Student: The chemical problem here is a helical surface that mixes two characters: a greasy strip with proline, isoleucine and tyrosine, and beside it a polar patch with asparagine and arginine. A small binder has to satisfy both. The target is a Cullin N-terminal domain-containing protein from Mesangiospermae, the flowering plants' main group.
Target sequence: MPKFIEWEEGWGCMEHGIEKLIWILEGLPEPQFTPEEYINLYTIICSQNGTHDYSQLLYDKYQEVFKNYIDESVLPSIRNKYNEFMLRELVKQWANHQVMNRWLSRFFNYLDRYFIARRSLPTLLEVGKNCFRDWVYKVVHEKVREAVYLLELVEPAAFGLSLYHIVFC
The starting binder is a 65-residue minibinder.
Starting design: SLFEELAVSAYVLKKKGYSKEEQRDMLYDPYEGYGAENLEELIDEAIEKLEDEEYDEYIYEKYLK

This is the structural model for those sequences.
């Protein structure tokens, strides 16, 4: 690898890694990250903070990754469903989102330590949680409330804790 | 093996110029998901073992060449 990585090349590598992560999360037959692959992605983020101060751009890109995935995959999978099936899909997508958020925060961990902490910004995990709240839950919340109401009439005990966490966080 | 994976990653960080302290900090989070109870000890051991030129060369030849 060349010692100098242009922003576009470095971010392109990161996008490729994120695509692989998404495929692994969705159960596609992708090889796991090798140690070299993982640490190289991690150090791309570190390098871009060391050479130029791309910290704000990387922070914005973290949110953009979630926005793109939510718009292209998460929302379409929820919007075509109703009632119990929609709630089950939402819970599944929330669980998947939390796994994705944990992995991405590991790749971008340098930002939490050196950019975010110094500026009293939300951590990357909190940013990812807010993305789901703002771009998934708030978009579908009317359908969620209606579905929960109907299920509380039929099955009041079974769904509350998981949906409660999403609704009231 | 987990230890050799740690050694490969430590090798890469060392060649990029990270100090041992930085390597310890950077290696914990990526490997925490493996569930090893002695992860911090394994990280320290991998970092120290790479000071042996023979082991350093072994990792390079086997995994990175």
How does it sit on the target?

Tutor: Every structure and outcome we discuss is computed, and no experiment backs any of it. In the model, the binder's helix 1 lays E5 and V8 against the target's P35, S9, V12 and L13 against its I39, and K16 against its T43. On helix 2, M26 meets the target's Y42 and C46, P30 meets its Y38, and D29 pairs with its N109 and R113. Near the binder's far end, L64 touches the target's E36.

Student: Take V8F, on helix 1. What's the verdict?

Tutor: Unfavourable, with weaker predicted binding, so the start remains the current lead. V8 is a compact greasy residue resting on the target's P35. F8 is greasy too, but much larger, and the model can't place it with confidence. Perhaps the extra bulk is hard to fit here.

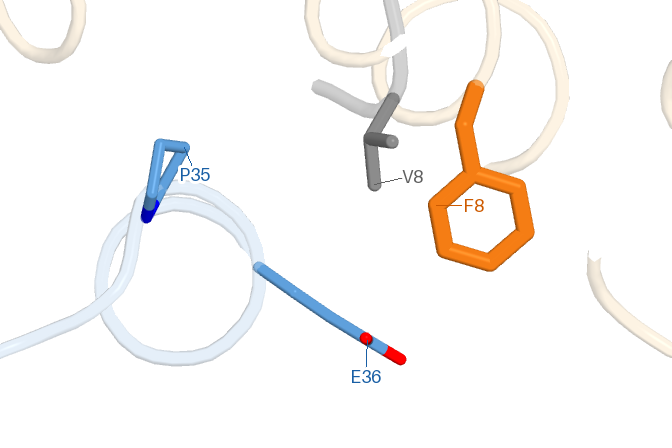
Close-up of V8F beside the target's P35 and E36, with the old side chain in gray, the new one in orange and the target's residues in blue. Only one of the repeated predictions is pictured each time, with dashes for its possible hydrogen bonds; the text follows the consensus of the predictions, so the two can differ.

Student: Next is K16L, at the other end of helix 1. Is that variant predicted to be a weaker binder than the current lead, or a stronger one?

Tutor: Weaker, most likely, by prediction, and the lead stays put. K16 lies along the target's T43, a polar residue. Leucine gives up the positive charge and any side-chain hydrogen bonding, which may suit these polar surroundings poorly. L16 has no reliable modelled position, so that remains an inference.

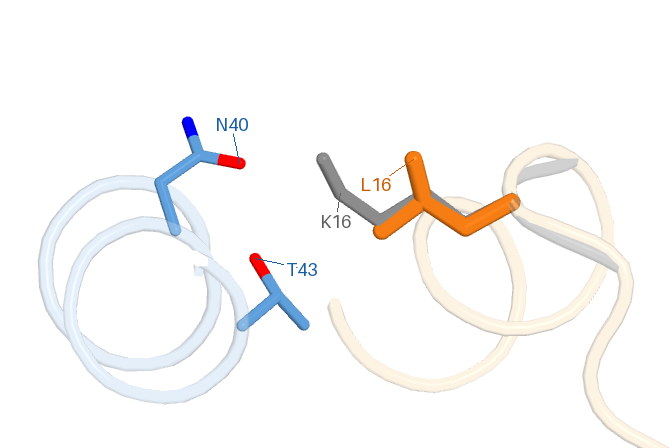
Close-up of K16L near the target's N40 and T43, with the variant laid onto the earlier design's pose.

Student: Now D29N, on helix 2. For predicted binding to the target, is it an upgrade or a downgrade?

Tutor: Neither; the prediction is a sideways move, and the lead is unchanged. D29 hydrogen-bonds to the target's N109 and forms a salt bridge with its R113. Asparagine is nearly the same size but uncharged, so it can't keep that salt bridge. The level result suggests the charge is worth less than it looks, though the pose of N29 is uncertain.

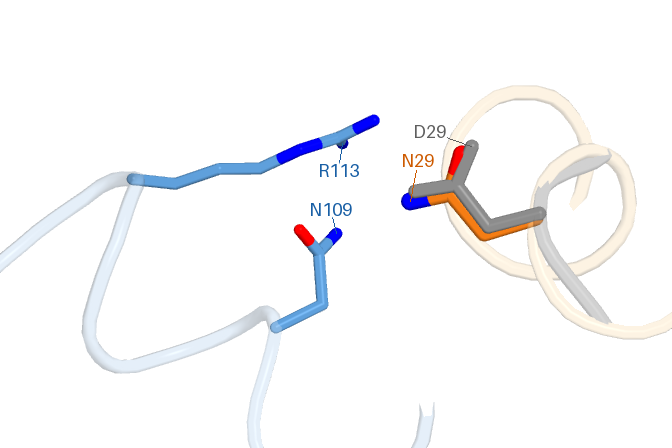
Close-up of D29N near the target's N109 and R113, with the variant laid onto the earlier design's pose.

Student: S9F puts a large aromatic on helix 1. Is this variant predicted to bind the target more strongly?

Tutor: No, it is predicted to bind less tightly, and the lead holds. S9 is small and sits against the target's I39. A phenylalanine might be expected to enjoy a greasy neighbour, but the model finds no dependable place for it. Size is the likely difficulty, since the small serine already fits.

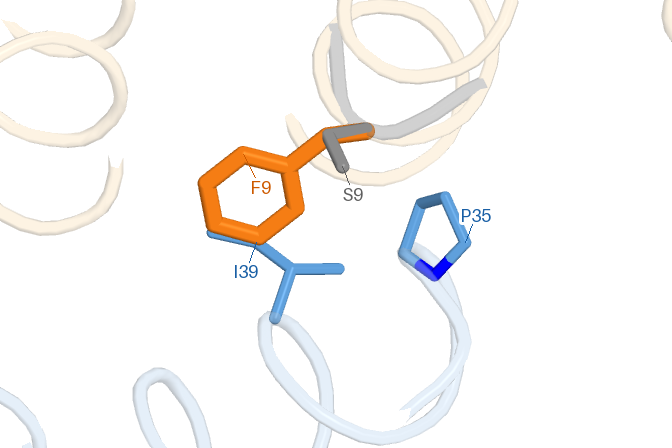
Close-up of S9F near the target's P35 and I39, with the variant laid onto the earlier design's pose.

Student: Back to position 29 with D29Q, which is uncharged like asparagine but longer. What's the verdict?

Tutor: Neutral. Predicted binding is unchanged, and so is the lead. D29's hydrogen bond to the target's N109 and salt bridge with R113 give way to a hydrogen bond from Q29 to the target's Y42, while Q29 still rests against N109 and R113. The new contact may roughly pay for the lost ones.

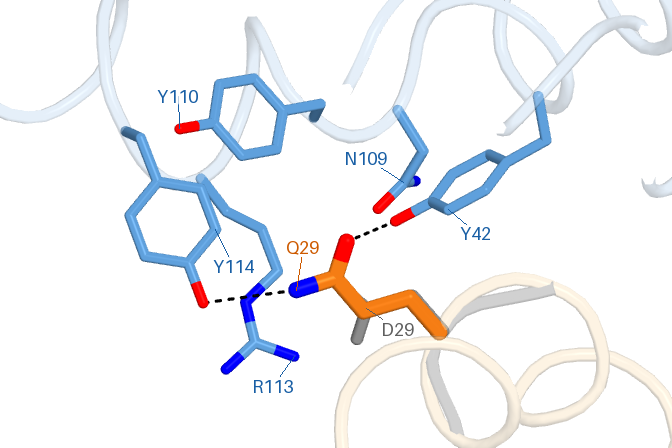
Close-up of D29Q near the target's Y42, N109, Y110, R113 and Y114, with the old binder laid onto the new pose.

Student: V8Y tries the other common aromatic at position 8. Is it predicted to come out weaker than the current lead, or stronger?

Tutor: Weaker, most likely, by prediction, so the lead is retained. The valine's contact with the target's P35 is again replaced by a side chain the model can't place securely. Tyrosine and phenylalanine differ in polarity but share their bulk, so size is the simplest explanation that covers both.

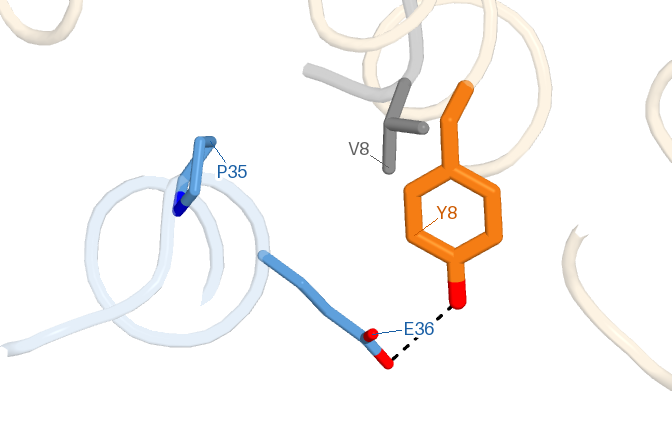
Close-up of V8Y beside the target's P35 and E36.

Student: E5D keeps the negative charge at the start of helix 1 but shortens the side chain. Is it a predicted upgrade or downgrade?

Tutor: An upgrade, by prediction, and E5D becomes the current lead. The local contacts don't explain it: D5 rests on the target's P35 just as E5 did. Elsewhere, the binder's D29 gains a hydrogen bond to the target's Y42, while D25 loses its backbone hydrogen bond to the target's R113 and M26 loses its contact with Y42. That is a mixed exchange, so the cause stays open.

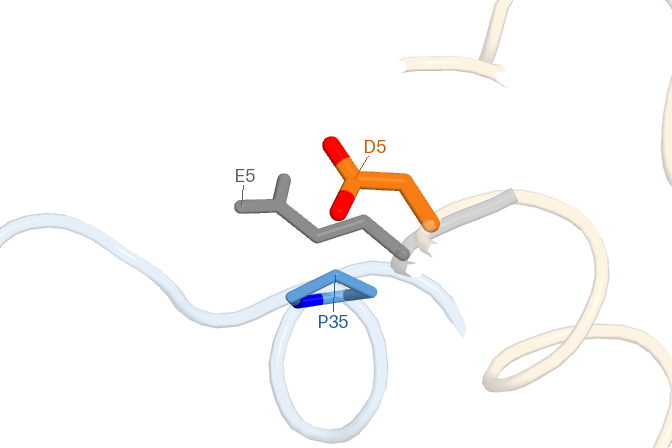
Close-up of E5D beside the target's P35.

Student: Y31M, on helix 2, swaps an aromatic for a flexible greasy chain. Is it predicted to bind more strongly?

Tutor: No, it is predicted to bind less tightly, and the E5D design stays in front. Y31 only grazes the target's P35, and M31 has no trustworthy position. Losing the broad aromatic ring may matter, but so slight a contact can't establish that.

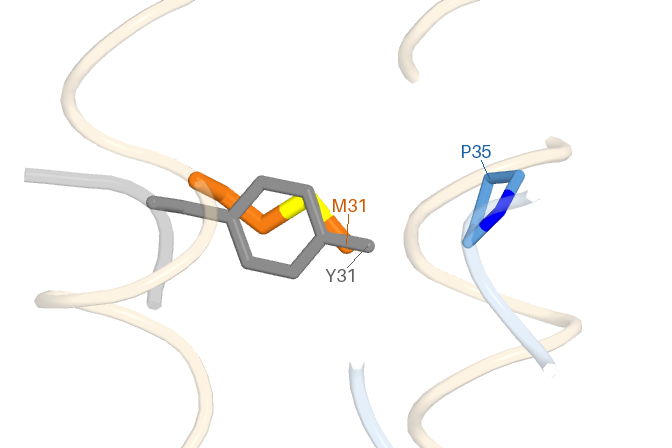
Close-up of Y31M near the target's P35.

Student: P30A removes a proline from helix 2. What's the verdict?

Tutor: Favourable: predicted binding improves by a large margin, and P30A joins the current lead. A30 keeps the contacts P30 had, namely a backbone hydrogen bond to the target's Y38 and packing against Y38 and Y42. Around it, the binder's K16 gains a hydrogen bond to the target's N40, M26 settles on Y42, and D29 gains a backbone hydrogen bond to N109. Perhaps the smaller alanine lets the neighbours fit better.

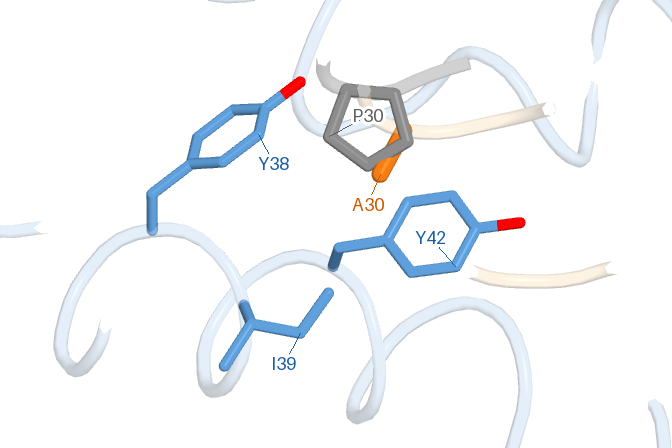
Close-up of P30A near the target's Y38, I39 and Y42.

Student: S19V changes a loop residue from polar to greasy. Is the prediction weaker than the current lead, or stronger?

Tutor: Probably neither; the two are predicted to be roughly equal, and the lead is kept. S19 has only a glancing contact with the target's K3, and V19 has no lasting one. With so little at stake there, a flat result makes sense.

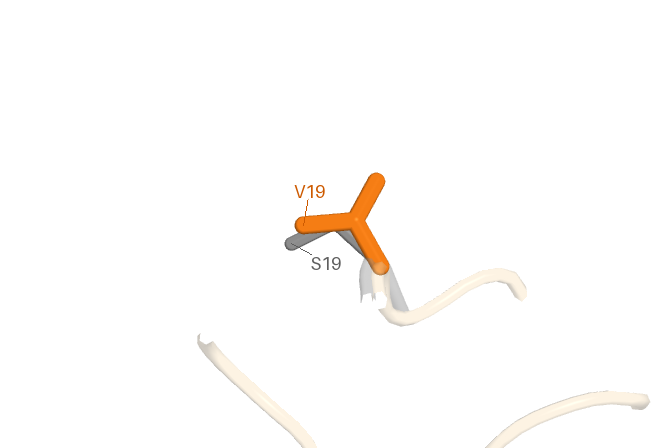
Close-up of S19V, where no target residue is close enough to be drawn.

Student: Y28F strips a hydroxyl from a helix 2 tyrosine. Is it a predicted upgrade or downgrade?

Tutor: Neither; it's a predicted sideways move, and the lead doesn't change. Both Y28 and F28 just brush the target's R113. The binder's D29 picks up packing against the target's N109, without visible benefit. The hydroxyl seems dispensable, while the ring is present in both versions.

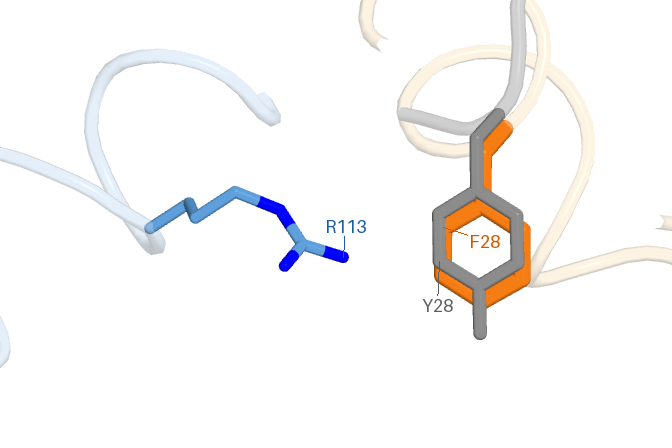
Close-up of Y28F near the target's R113.

Student: Here two changes come together: L13M/Y18E, one on helix 1 and one in the loop after it. Is that variant predicted to bind more strongly?

Tutor: No, it is predicted to bind far less tightly, and the lead survives. L13 packs against the target's I39, and Y18 against its K3. Neither M13 nor E18 has a clear modelled position. A glutamate might be expected to attract a lysine, yet that doesn't rescue the pair. Nothing here separates the two changes, so neither can be blamed alone.

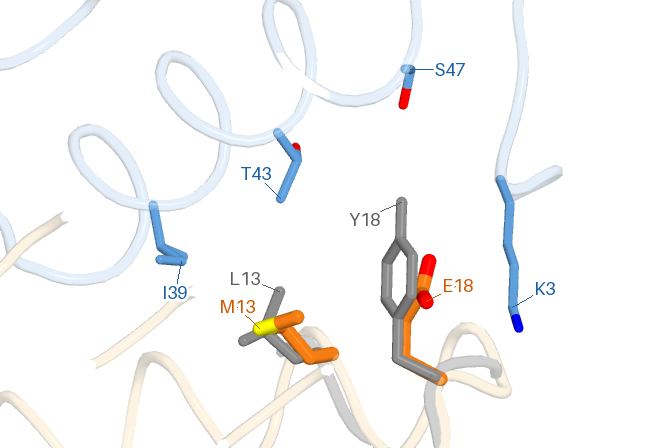
Close-up of L13M/Y18E near the target's K3, I39, T43 and S47, with the variant laid onto the earlier design's pose.

Student: M26Q puts a polar side chain of similar length on helix 2. What's the verdict?

Tutor: Unfavourable, with much weaker predicted binding, so the lead is untouched. M26 packs firmly on the target's Y42 and T43. Q26 makes only faint contact with them and with C46, and the binder's D29 loses its hydrogen bond to Y42. An uncharged polar chain probably gives this partly greasy spot too little.

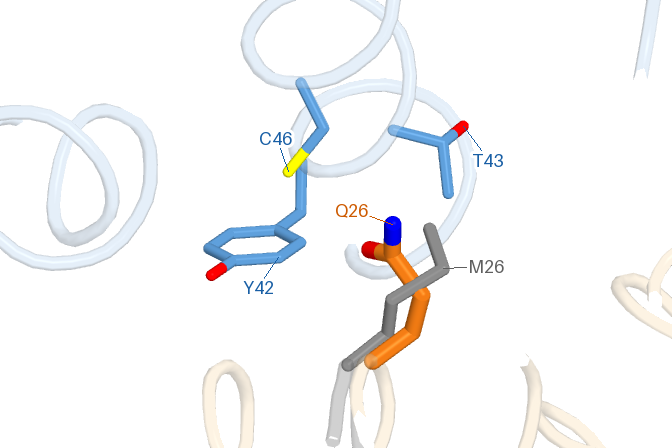
Close-up of M26Q near the target's Y42, T43 and C46.

Student: M26H is polar as well, but aromatic. Is it predicted to be weaker than the current lead, or stronger?

Tutor: Stronger, most likely, by prediction, and M26H enters the current lead. H26 hydrogen-bonds to the target's Y42 and packs against both Y42 and Y110, where M26 had packed on Y42 and T43. An aromatic ring that also has polar atoms plausibly suits two tyrosines. Nearby, the binder's K16 packs on the target's T43 and D29 on its N109.

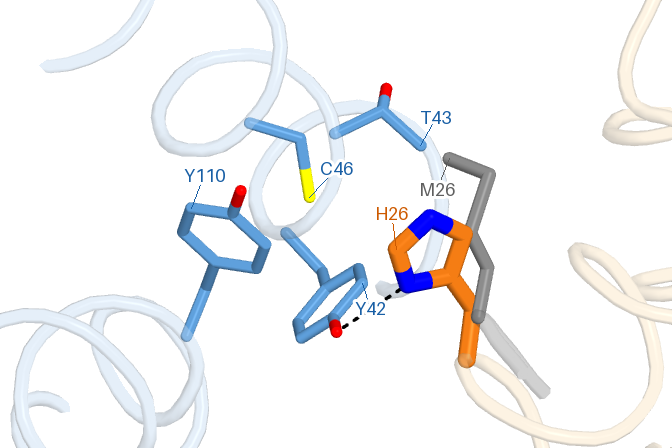
Close-up of M26H near the target's Y42, T43, C46 and Y110.

Student: E32Q neutralises a charge on helix 2 with little change in size. Is it a predicted upgrade or downgrade?

Tutor: A downgrade, by prediction, and the lead stands. E32 lightly touches the target's N109, and Q32 has no stable contact. The lost negative charge may count, because the target's positive R113 is in this area, but the contacts are too thin to prove it.

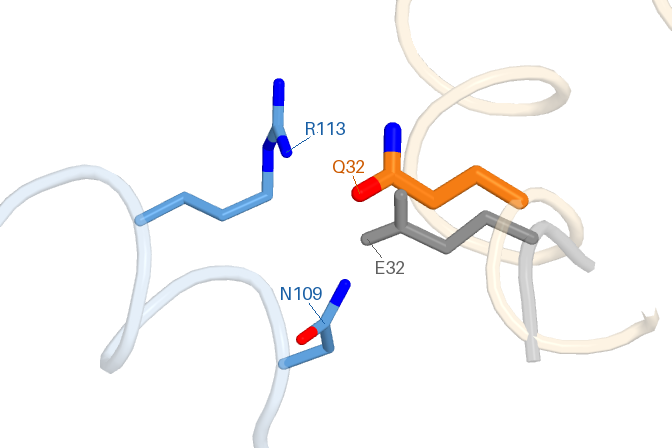
Close-up of E32Q near the target's N109 and R113.

Student: Y34R replaces a helix 2 aromatic with a positive charge. Is it predicted to bind more strongly?

Tutor: No, it is predicted to bind far less tightly, and the lead is preserved. Y34 barely meets the target's R106. R34 gains a hydrogen bond to the target's Y38, but it also brings its positive charge close to that of R106. Repulsion is a reasonable suspect. The binder's K16 also loses its packing on the target's T43, while S9 gains a hydrogen bond to the backbone of the target's P35.

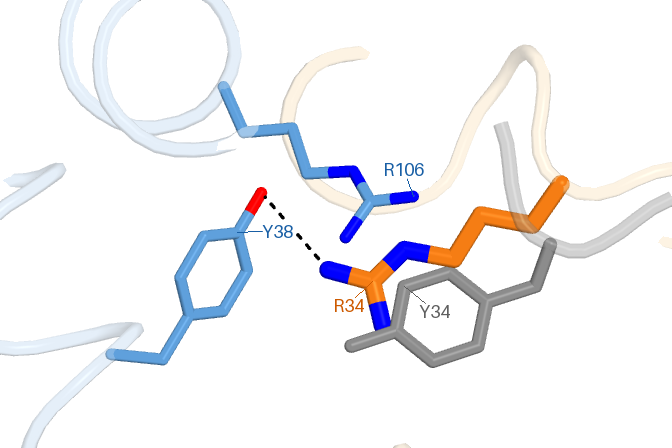
Close-up of Y34R near the target's Y38 and R106.

Student: E32W tests a big aromatic where E32 sits. What's the verdict?

Tutor: Unfavourable, with weaker predicted binding, and the lead remains as it is. W32 touches the target's N109 as lightly as E32 did, so its size buys no firmer contact. Like glutamine, tryptophan lacks the negative charge, which fits the idea that the charge helps.

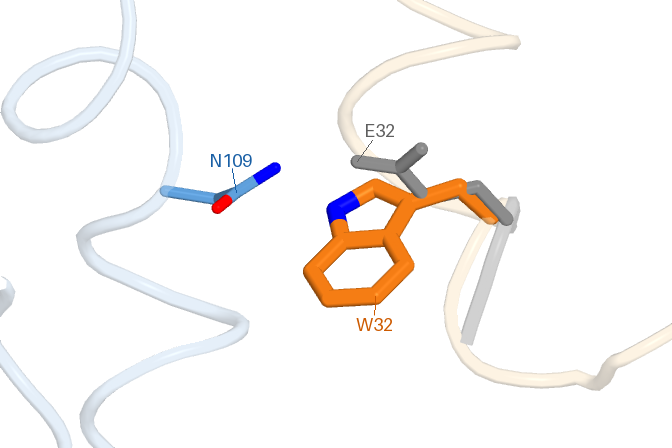
Close-up of E32W near the target's N109.

Student: Another pair: D29I/E37D, the first on helix 2 and the second in a loop. Is the prediction weaker than the current lead, or stronger?

Tutor: Stronger, most likely, by prediction, and this variant takes over as the current lead. D29 had a salt bridge with the target's R113 and hydrogen bonds to Y42, N109 and Y110. I29 gives up those side-chain bonds, keeps a backbone hydrogen bond to N109, and packs against Y42, N109, Y110, R113 and Y114. A greasy side chain plausibly suits that tyrosine-rich ground. Position 37 has no steady contact before or after, but the changes came together, so the credit can't be firmly assigned.

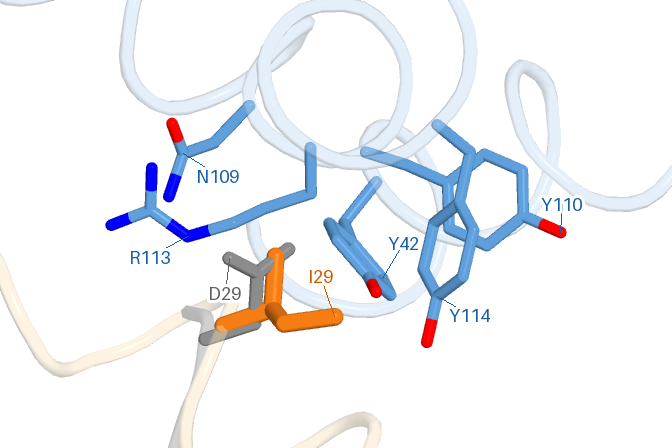
Close-up of D29I near the target's Y42, N109, Y110, R113 and Y114.

Student: So which design finishes as the best?

Tutor: That one, carrying E5D, P30A, M26H, D29I and E37D. It is predicted to bind far better than the start.
Final design: SLFEDLAVSAYVLKKKGYSKEEQRDHLYIAYEGYGADNLEELIDEAIEKLEDEEYDEYIYEKYLK

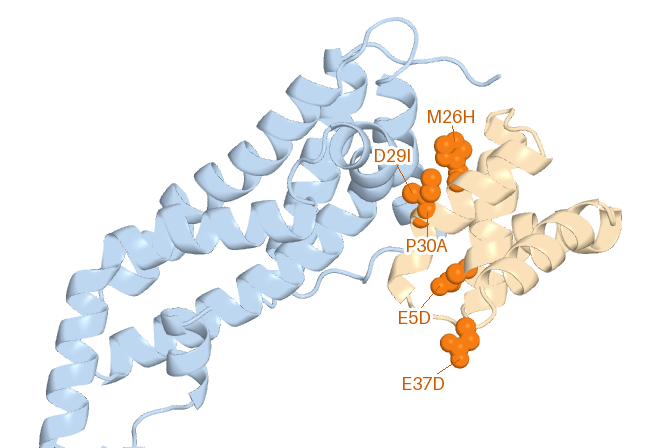
The whole final complex, with the target in pale blue, the binder in pale orange and the side chains that differ from the start as orange spheres.

Student: What does this target want from a binder, then?

Tutor: The predictions favor a helix 1 with modest side chains facing the target's P35 and I39: aspartate at 5, valine at 8 and serine at 9, with V12 and L13 also on I39. Large aromatics at 8 or 9 are best avoided. Lysine is preferred to leucine at 16, where it can reach the target's N40.

On helix 2, position 26 favors an aromatic with some polarity, such as histidine, against the target's Y42 and Y110; glutamine does badly in the predictions. Position 30 favors small alanine over proline. Position 29 tolerates losing its charge and may prefer a greasy isoleucine, with the doubt that E37D came along. Position 32 favors glutamate, which in the final model bonds to the target's N109 and pairs with its R113. Tyrosine is favored over methionine at 31 and over arginine at 34, where a positive charge would face the target's R106.

Changing L13 and Y18 together is best avoided, since the predicted cost is large and the culprit is unknown. Positions 19 and 28 offer little to gain from the changes tried. Whether any of this holds in a real experiment is still unknown.